Client: Which surface does the binder cover? The target is a ribosomal subunit interface protein from Planctomycetaceae, possibly just one domain, and the binder is an 84-residue minibinder.

Target: MRVLCDIDKTLPTLVRPVAEQKTASKLDRFAESVEEVHVMVKDLNGPKGGIDTECQIRVRLRNMPPVIVQQRSESIGKALYNALERASRNVARSIEKQTQRLHGANRRLPRTA

Starting binder: HKEIIKLLEKLEKEVKKRKPNKKEILKILQQLLKYLEKYKDSKFYKKFIEILSVFLENIDAEEFSDEVRKKFINKIRKLKKELQ

Consultant: It lies along the target helix carrying L14, P17, V18 and Q21, and reaches P12 in the preceding loop. Binder helix 2 contributes L26, L29, Q30 and L33, helix 3 adds Y45, I49, L52 and L56, and I59 follows in a loop. All structures and binding effects here are computed, not measured. Each step is compared with the parent, the best design so far.

Client: What does Q30D do in helix 2?

Consultant: It is predicted to be harmless. Glutamine hydrogen-bonds to target T13 and rests against L14, whereas the shorter aspartate only grazes them, so that bond seems dispensable. The parent stays.

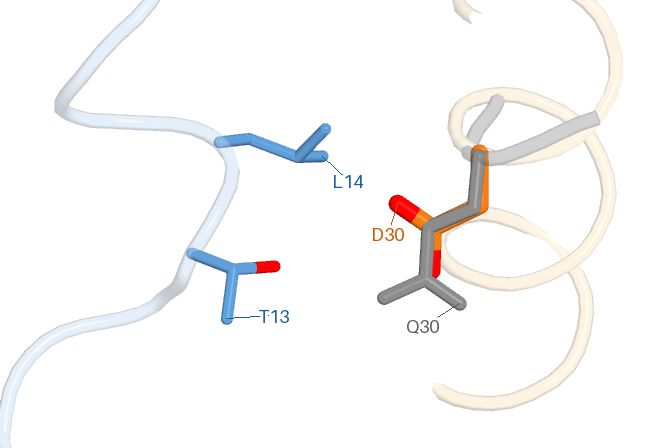
Q30D beside target T13 and L14, with the old side chain gray, the new one orange and target residues blue. In every panel, a dashed line is a polar contact in that particular model; only those that persist from model to model count as bonds in the text.

Client: And D60E, in the loop after helix 3?

Consultant: Predicted binding is about the same. Aspartate has no steady partner, and the longer glutamate reaches target I51, but that contact brings no evident benefit. The mutation is dropped.

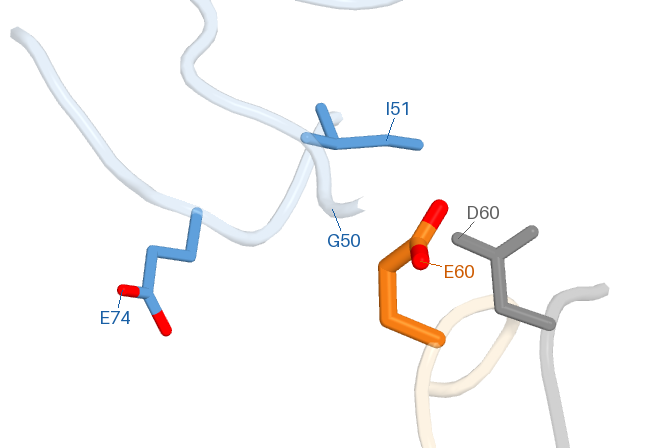
D60E with target G50, I51 and E74.

Client: What about I49N in helix 3?

Consultant: It is predicted to be severely damaging and is discarded. Isoleucine nestles against target P17, V18 and Q21, while the asparagine variant has no reliable placement on the target. A polar amide probably cannot replace hydrocarbon on this largely nonpolar patch.

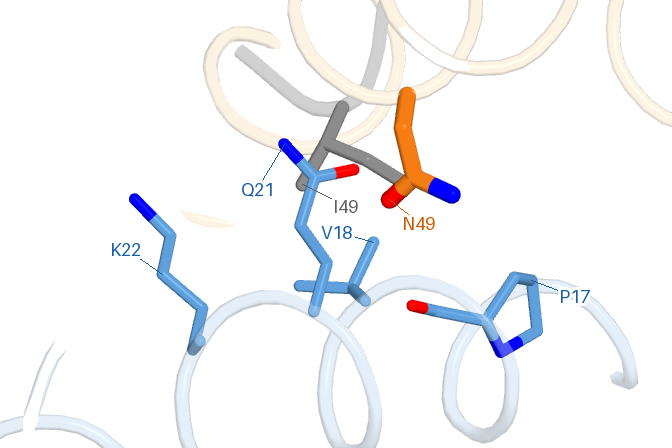
I49N with target P17, V18, Q21 and K22.

Client: How does E57Y fare, late in helix 3?

Consultant: The predicted effect is neutral, so the parent stands. Glutamate skims target S75 and G77. Tyrosine lies against G77, K78 and Y81, with a backbone hydrogen bond to S75, and binder E50 gains a salt bridge to target K22. More contacts do not automatically help.

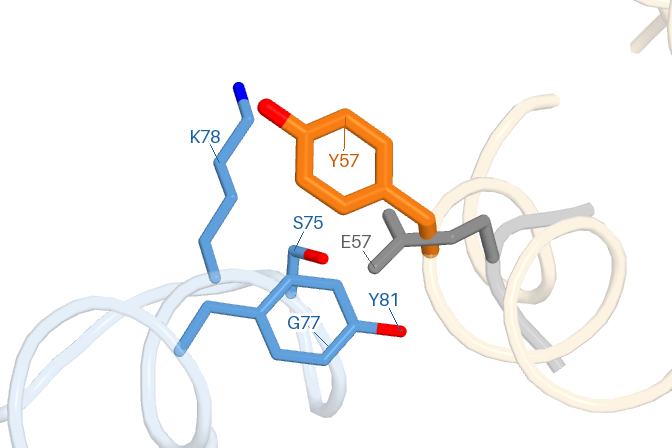
E57Y with target S75, G77, K78 and Y81.

Client: Suppose S53E in helix 3 comes with D60H in the loop?

Consultant: Predicted binding is stronger, and this becomes the parent. S53 hardly reaches target V18 and K22, but glutamate lies along K22 and pairs with its positive charge. H60 brushes target E74, and binder F55 now meets target L14. The salt bridge may help, as may removing an acid near E74, but the step cannot separate them.

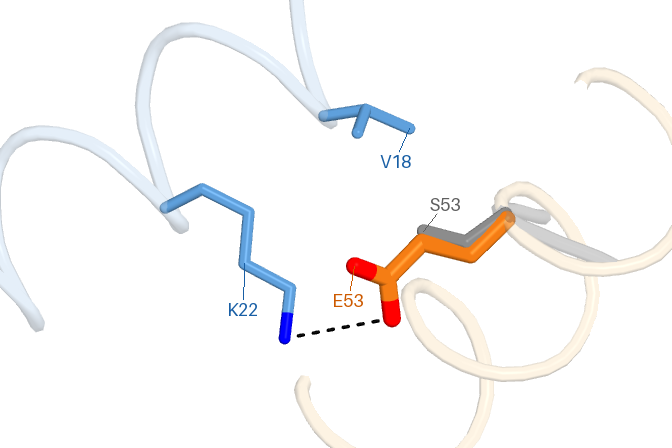
S53E with target V18 and K22.

Client: What happens with K40A, in the loop before helix 3, plus I49L?

Consultant: The pair is predicted to impair binding greatly and is rejected. Alanine forfeits K40's salt bridge to target E20. Leucine keeps target P17 and Q21 but loses V18, perhaps because it branches farther from the backbone than isoleucine. Binder L26 gains target P12, while the Q30 bond to target T13 and F55's contact with target L14 vanish. Neither mutation is tested alone.

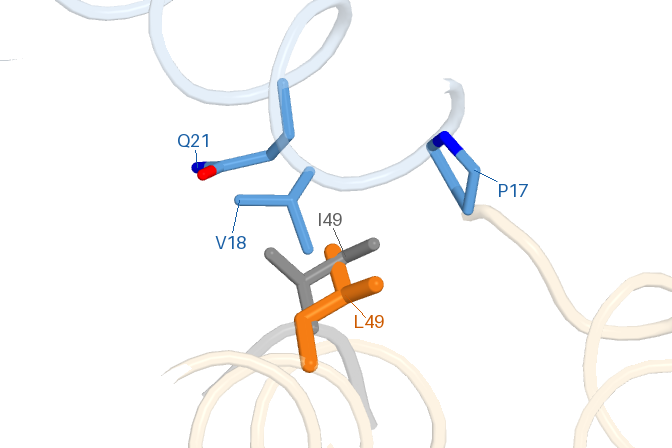
I49L with target P17, V18 and Q21.

Client: And I59V in the loop after helix 3?

Consultant: It is predicted to be tolerated, without replacing the parent. Valine, one carbon smaller, gives up isoleucine's contact with target P12, which apparently contributes little.

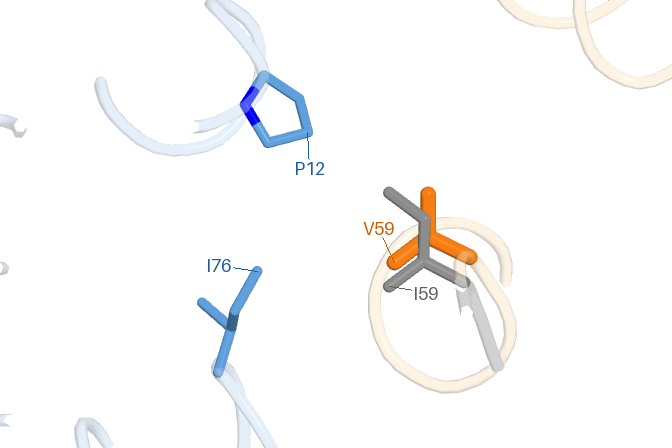
I59V with target P12 and I76.

Client: What about I59F together with L26I in helix 2?

Consultant: Predicted binding holds level, and neither is kept. Residue 26 still touches target L14, and the larger F59 spans target P12 and I76, though binder F55 loses target L14. This edge appears to accept several nonpolar shapes.

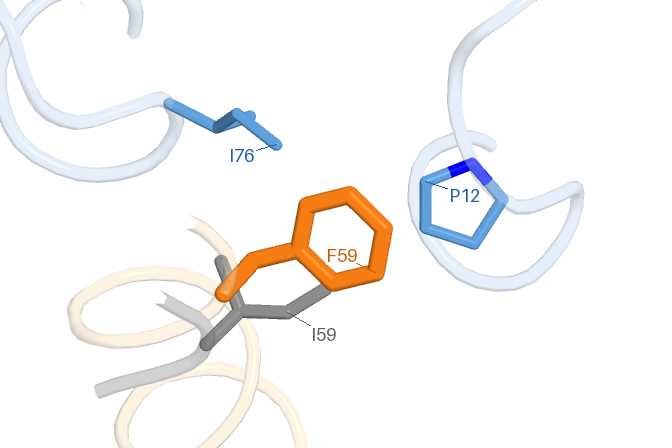
I59F with target P12 and I76.

Client: Does K46N, early in helix 3, matter?

Consultant: It is predicted to be harmless, and the parent remains. Lysine only grazes target Q21, while asparagine hydrogen-bonds to it. Such a bond may merely replace one with water.

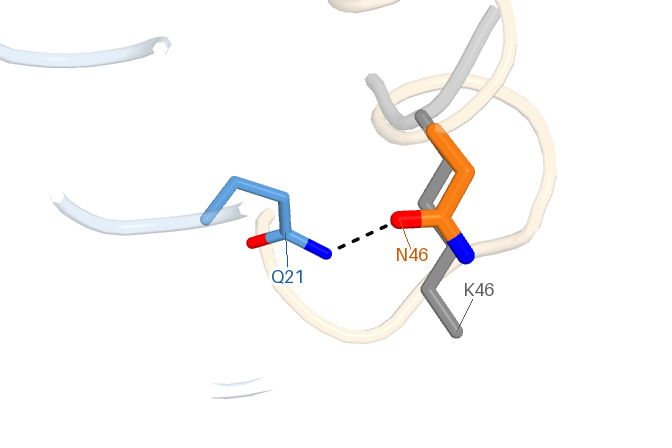
K46N with target Q21.

Client: Back in helix 2, what does Q30E do?

Consultant: The predicted effect is negligible, so Q30 stays. Glutamate has nearly glutamine's shape and preserves both the hydrogen bond to target T13 and the contact with L14. The added charge seems unimportant.

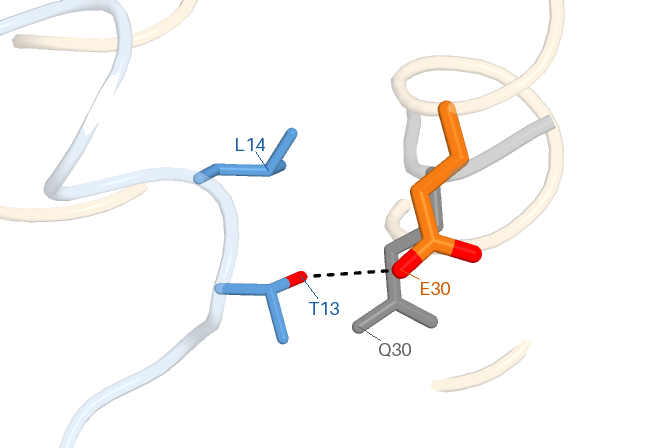
Q30E with target T13 and L14.

Client: And L52F in the middle of helix 3?

Consultant: It is predicted to be harmful and is set aside. Both side chains touch target L14 and V18, but the surroundings shift. Binder L56 gains target L14 and backbone hydrogen bonds with S75 and G77, while binder K40 loses target E20 and binder F55 loses target L14. The ring may be too bulky for leucine's place.

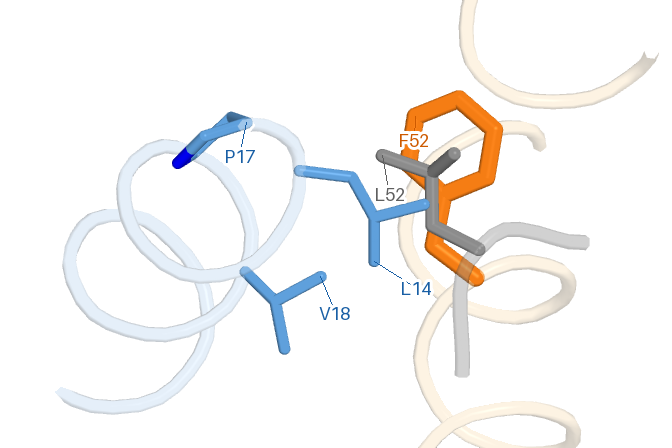
L52F with target L14, P17 and V18.

Client: What comes of E53I?

Consultant: It is predicted to be tolerated, with no gain, so E53 remains. Isoleucine trades the salt bridge with target K22 for nonpolar contact with K22 and V18. Binder L56 picks up target L14, and the bridge from binder K40 to target E20 goes. Covering the lysine's hydrocarbon stem may serve as well as pairing with its charge.

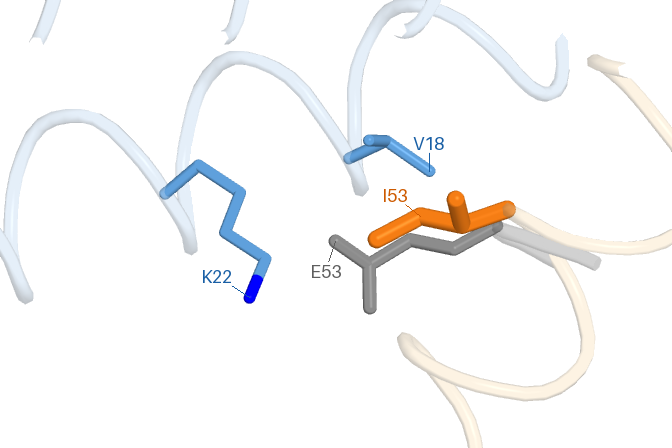
E53I with target V18 and K22.

Client: How about E57I?

Consultant: It is predicted to improve binding and gives the new parent. Glutamate has only glancing contact with target S75 and K78, whereas isoleucine settles against G77 and K78, with a backbone hydrogen bond to S75. Binder L56 bonds backbone to backbone with target G77, and H60 settles on target E74, although K40 again loses its bridge. A compact nonpolar side chain plausibly fits well over glycine, but the contacts do not fully explain why tyrosine brought no benefit in the earlier parent.

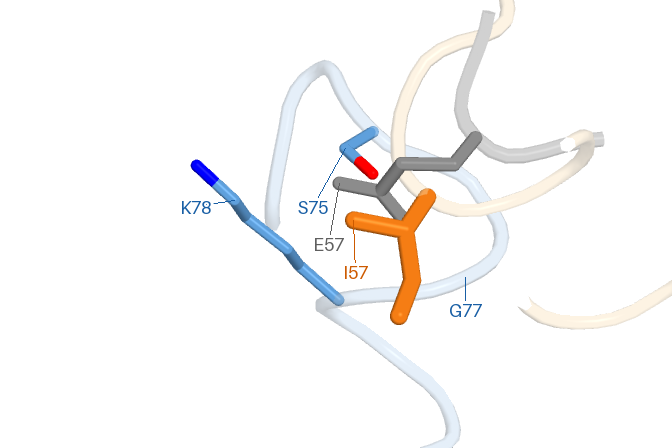
E57I with target S75, G77 and K78.

Client: What of K6R in helix 1 combined with I57K?

Consultant: Predicted binding is much weaker, and both are dropped. Residue 6 has no steady target contact either way. K57 retains the bond to target S75 and contact with G77 but swaps K78 for Y81, and binder H60 loses target E74. Repulsion from target K78 is plausible, though I57K is not isolated.

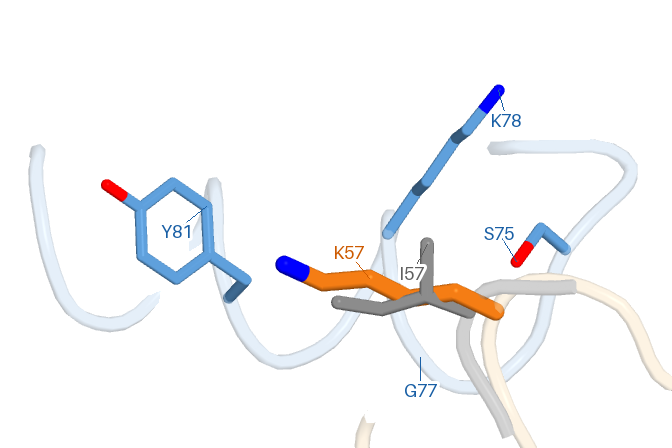
I57K with target S75, G77, K78 and Y81.

Client: And E50D in helix 3?

Consultant: The predicted effect is neutral, leaving the parent in place. Glutamate has no lasting partner, while aspartate forms a salt bridge with target K22, which binder I49 also now touches. H60 moves from target E74 to I51. With binder E53 already there, K22 may gain little from another acid.

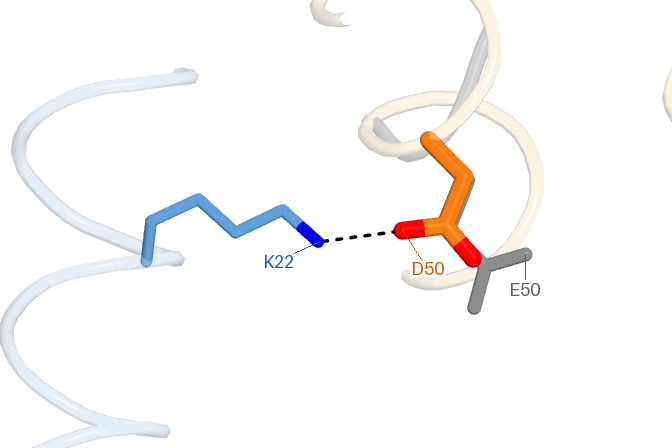
E50D with target K22.

Client: What do K46R and N58W do, at opposite ends of helix 3?

Consultant: Together they are predicted to be damaging and are not kept. Arginine, like lysine, only skims target Q21. Tryptophan loses asparagine's faint touch on target S75 and finds no steady partner. Binder I57 loses its bond to S75 and contact with target K78, and H60 shifts from target E74 to I76. The bulky ring may unsettle this end, but the blame cannot be divided.

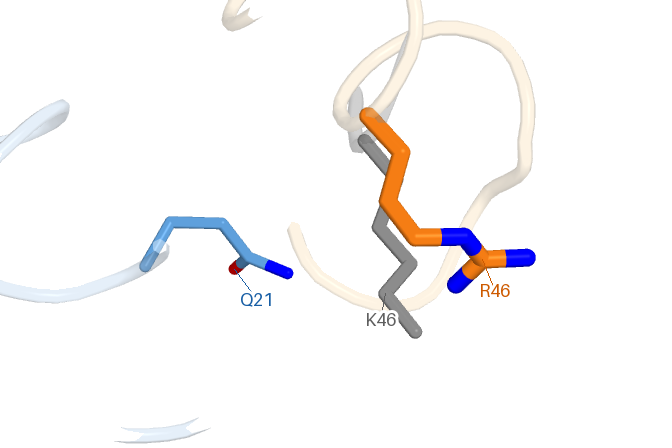
K46R with target Q21.

Client: And K46S with I57K?

Consultant: The predicted effect is strongly negative, so the parent stays. Serine also just grazes target Q21. K57 again exchanges target K78 for Y81, while binder F55 and H60 lose target L14 and E74, respectively. Two large setbacks sharing I57K point toward that lysine, though it never appears alone.

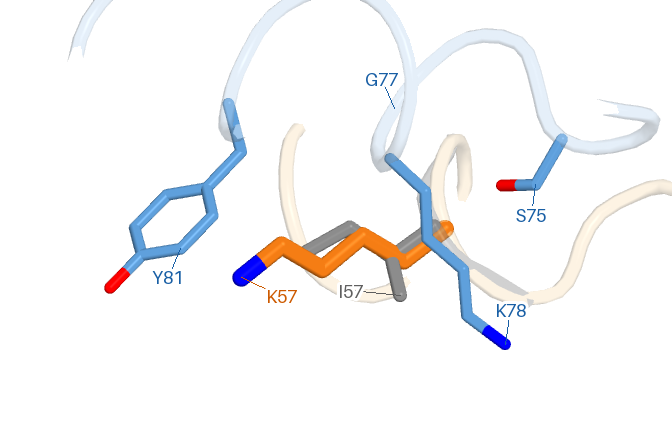
I57K with target S75, G77, K78 and Y81.

Client: What does F48L do in helix 3?

Consultant: It is predicted to impair binding and is rejected. Neither side chain has a steady target contact, yet the binder adopts a different pose. Contacts do not explain this, but phenylalanine may support the binder's own fold.

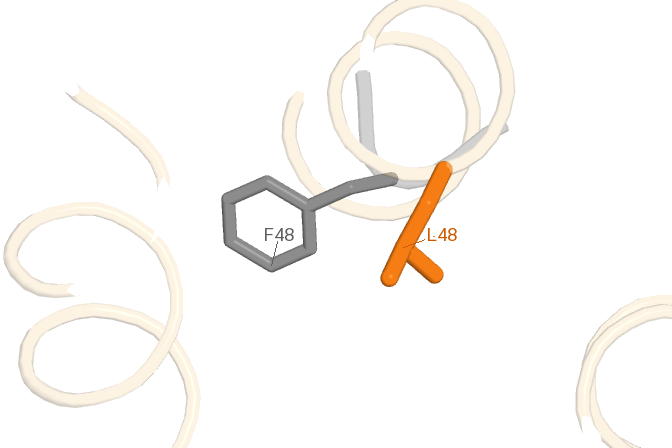
F48L with the old binder laid onto the new pose and no target residue close enough to draw.

Client: Which design comes out best overall?

Consultant: The one carrying S53E, E57I and D60H. Its predicted binding is much stronger than the starting binder's, and its interface is modelled with confidence.

Final binder: HKEIIKLLEKLEKEVKKRKPNKKEILKILQQLLKYLEKYKDSKFYKKFIEILEVFLINIHAEEFSDEVRKKFINKIRKLKKELQ

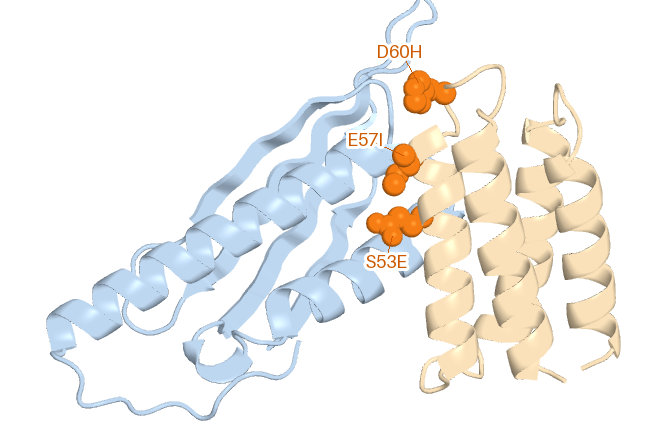
The final complex, with the target pale blue, the binder pale orange and side chains that differ from the start as orange spheres.

Client: So what does this target want from a binder?

Consultant: The predictions favor nonpolar cover over target L14, V15, P17 and V18, supplied by binder L26, L29, L33, I49, L52, F55 and L56. Within that patch shape seems to matter, with isoleucine preferred at 49 and leucine at 52. Beside target K22, binder position 53 takes glutamate or isoleucine. Against target G77 and K78, isoleucine is favored at binder 57, with backbone hydrogen bonds to target S75 and G77 and binder H60 beside target E74.

Binder positions 30, 50 and 59 look permissive, and extra polar contacts at the rim bring little predicted gain. The predictions argue against asparagine at 49, phenylalanine at 52 and leucine at 48. From paired mutations, they also cast suspicion on lysine at 57 and, more tentatively, leucine at 49 and tryptophan at 58.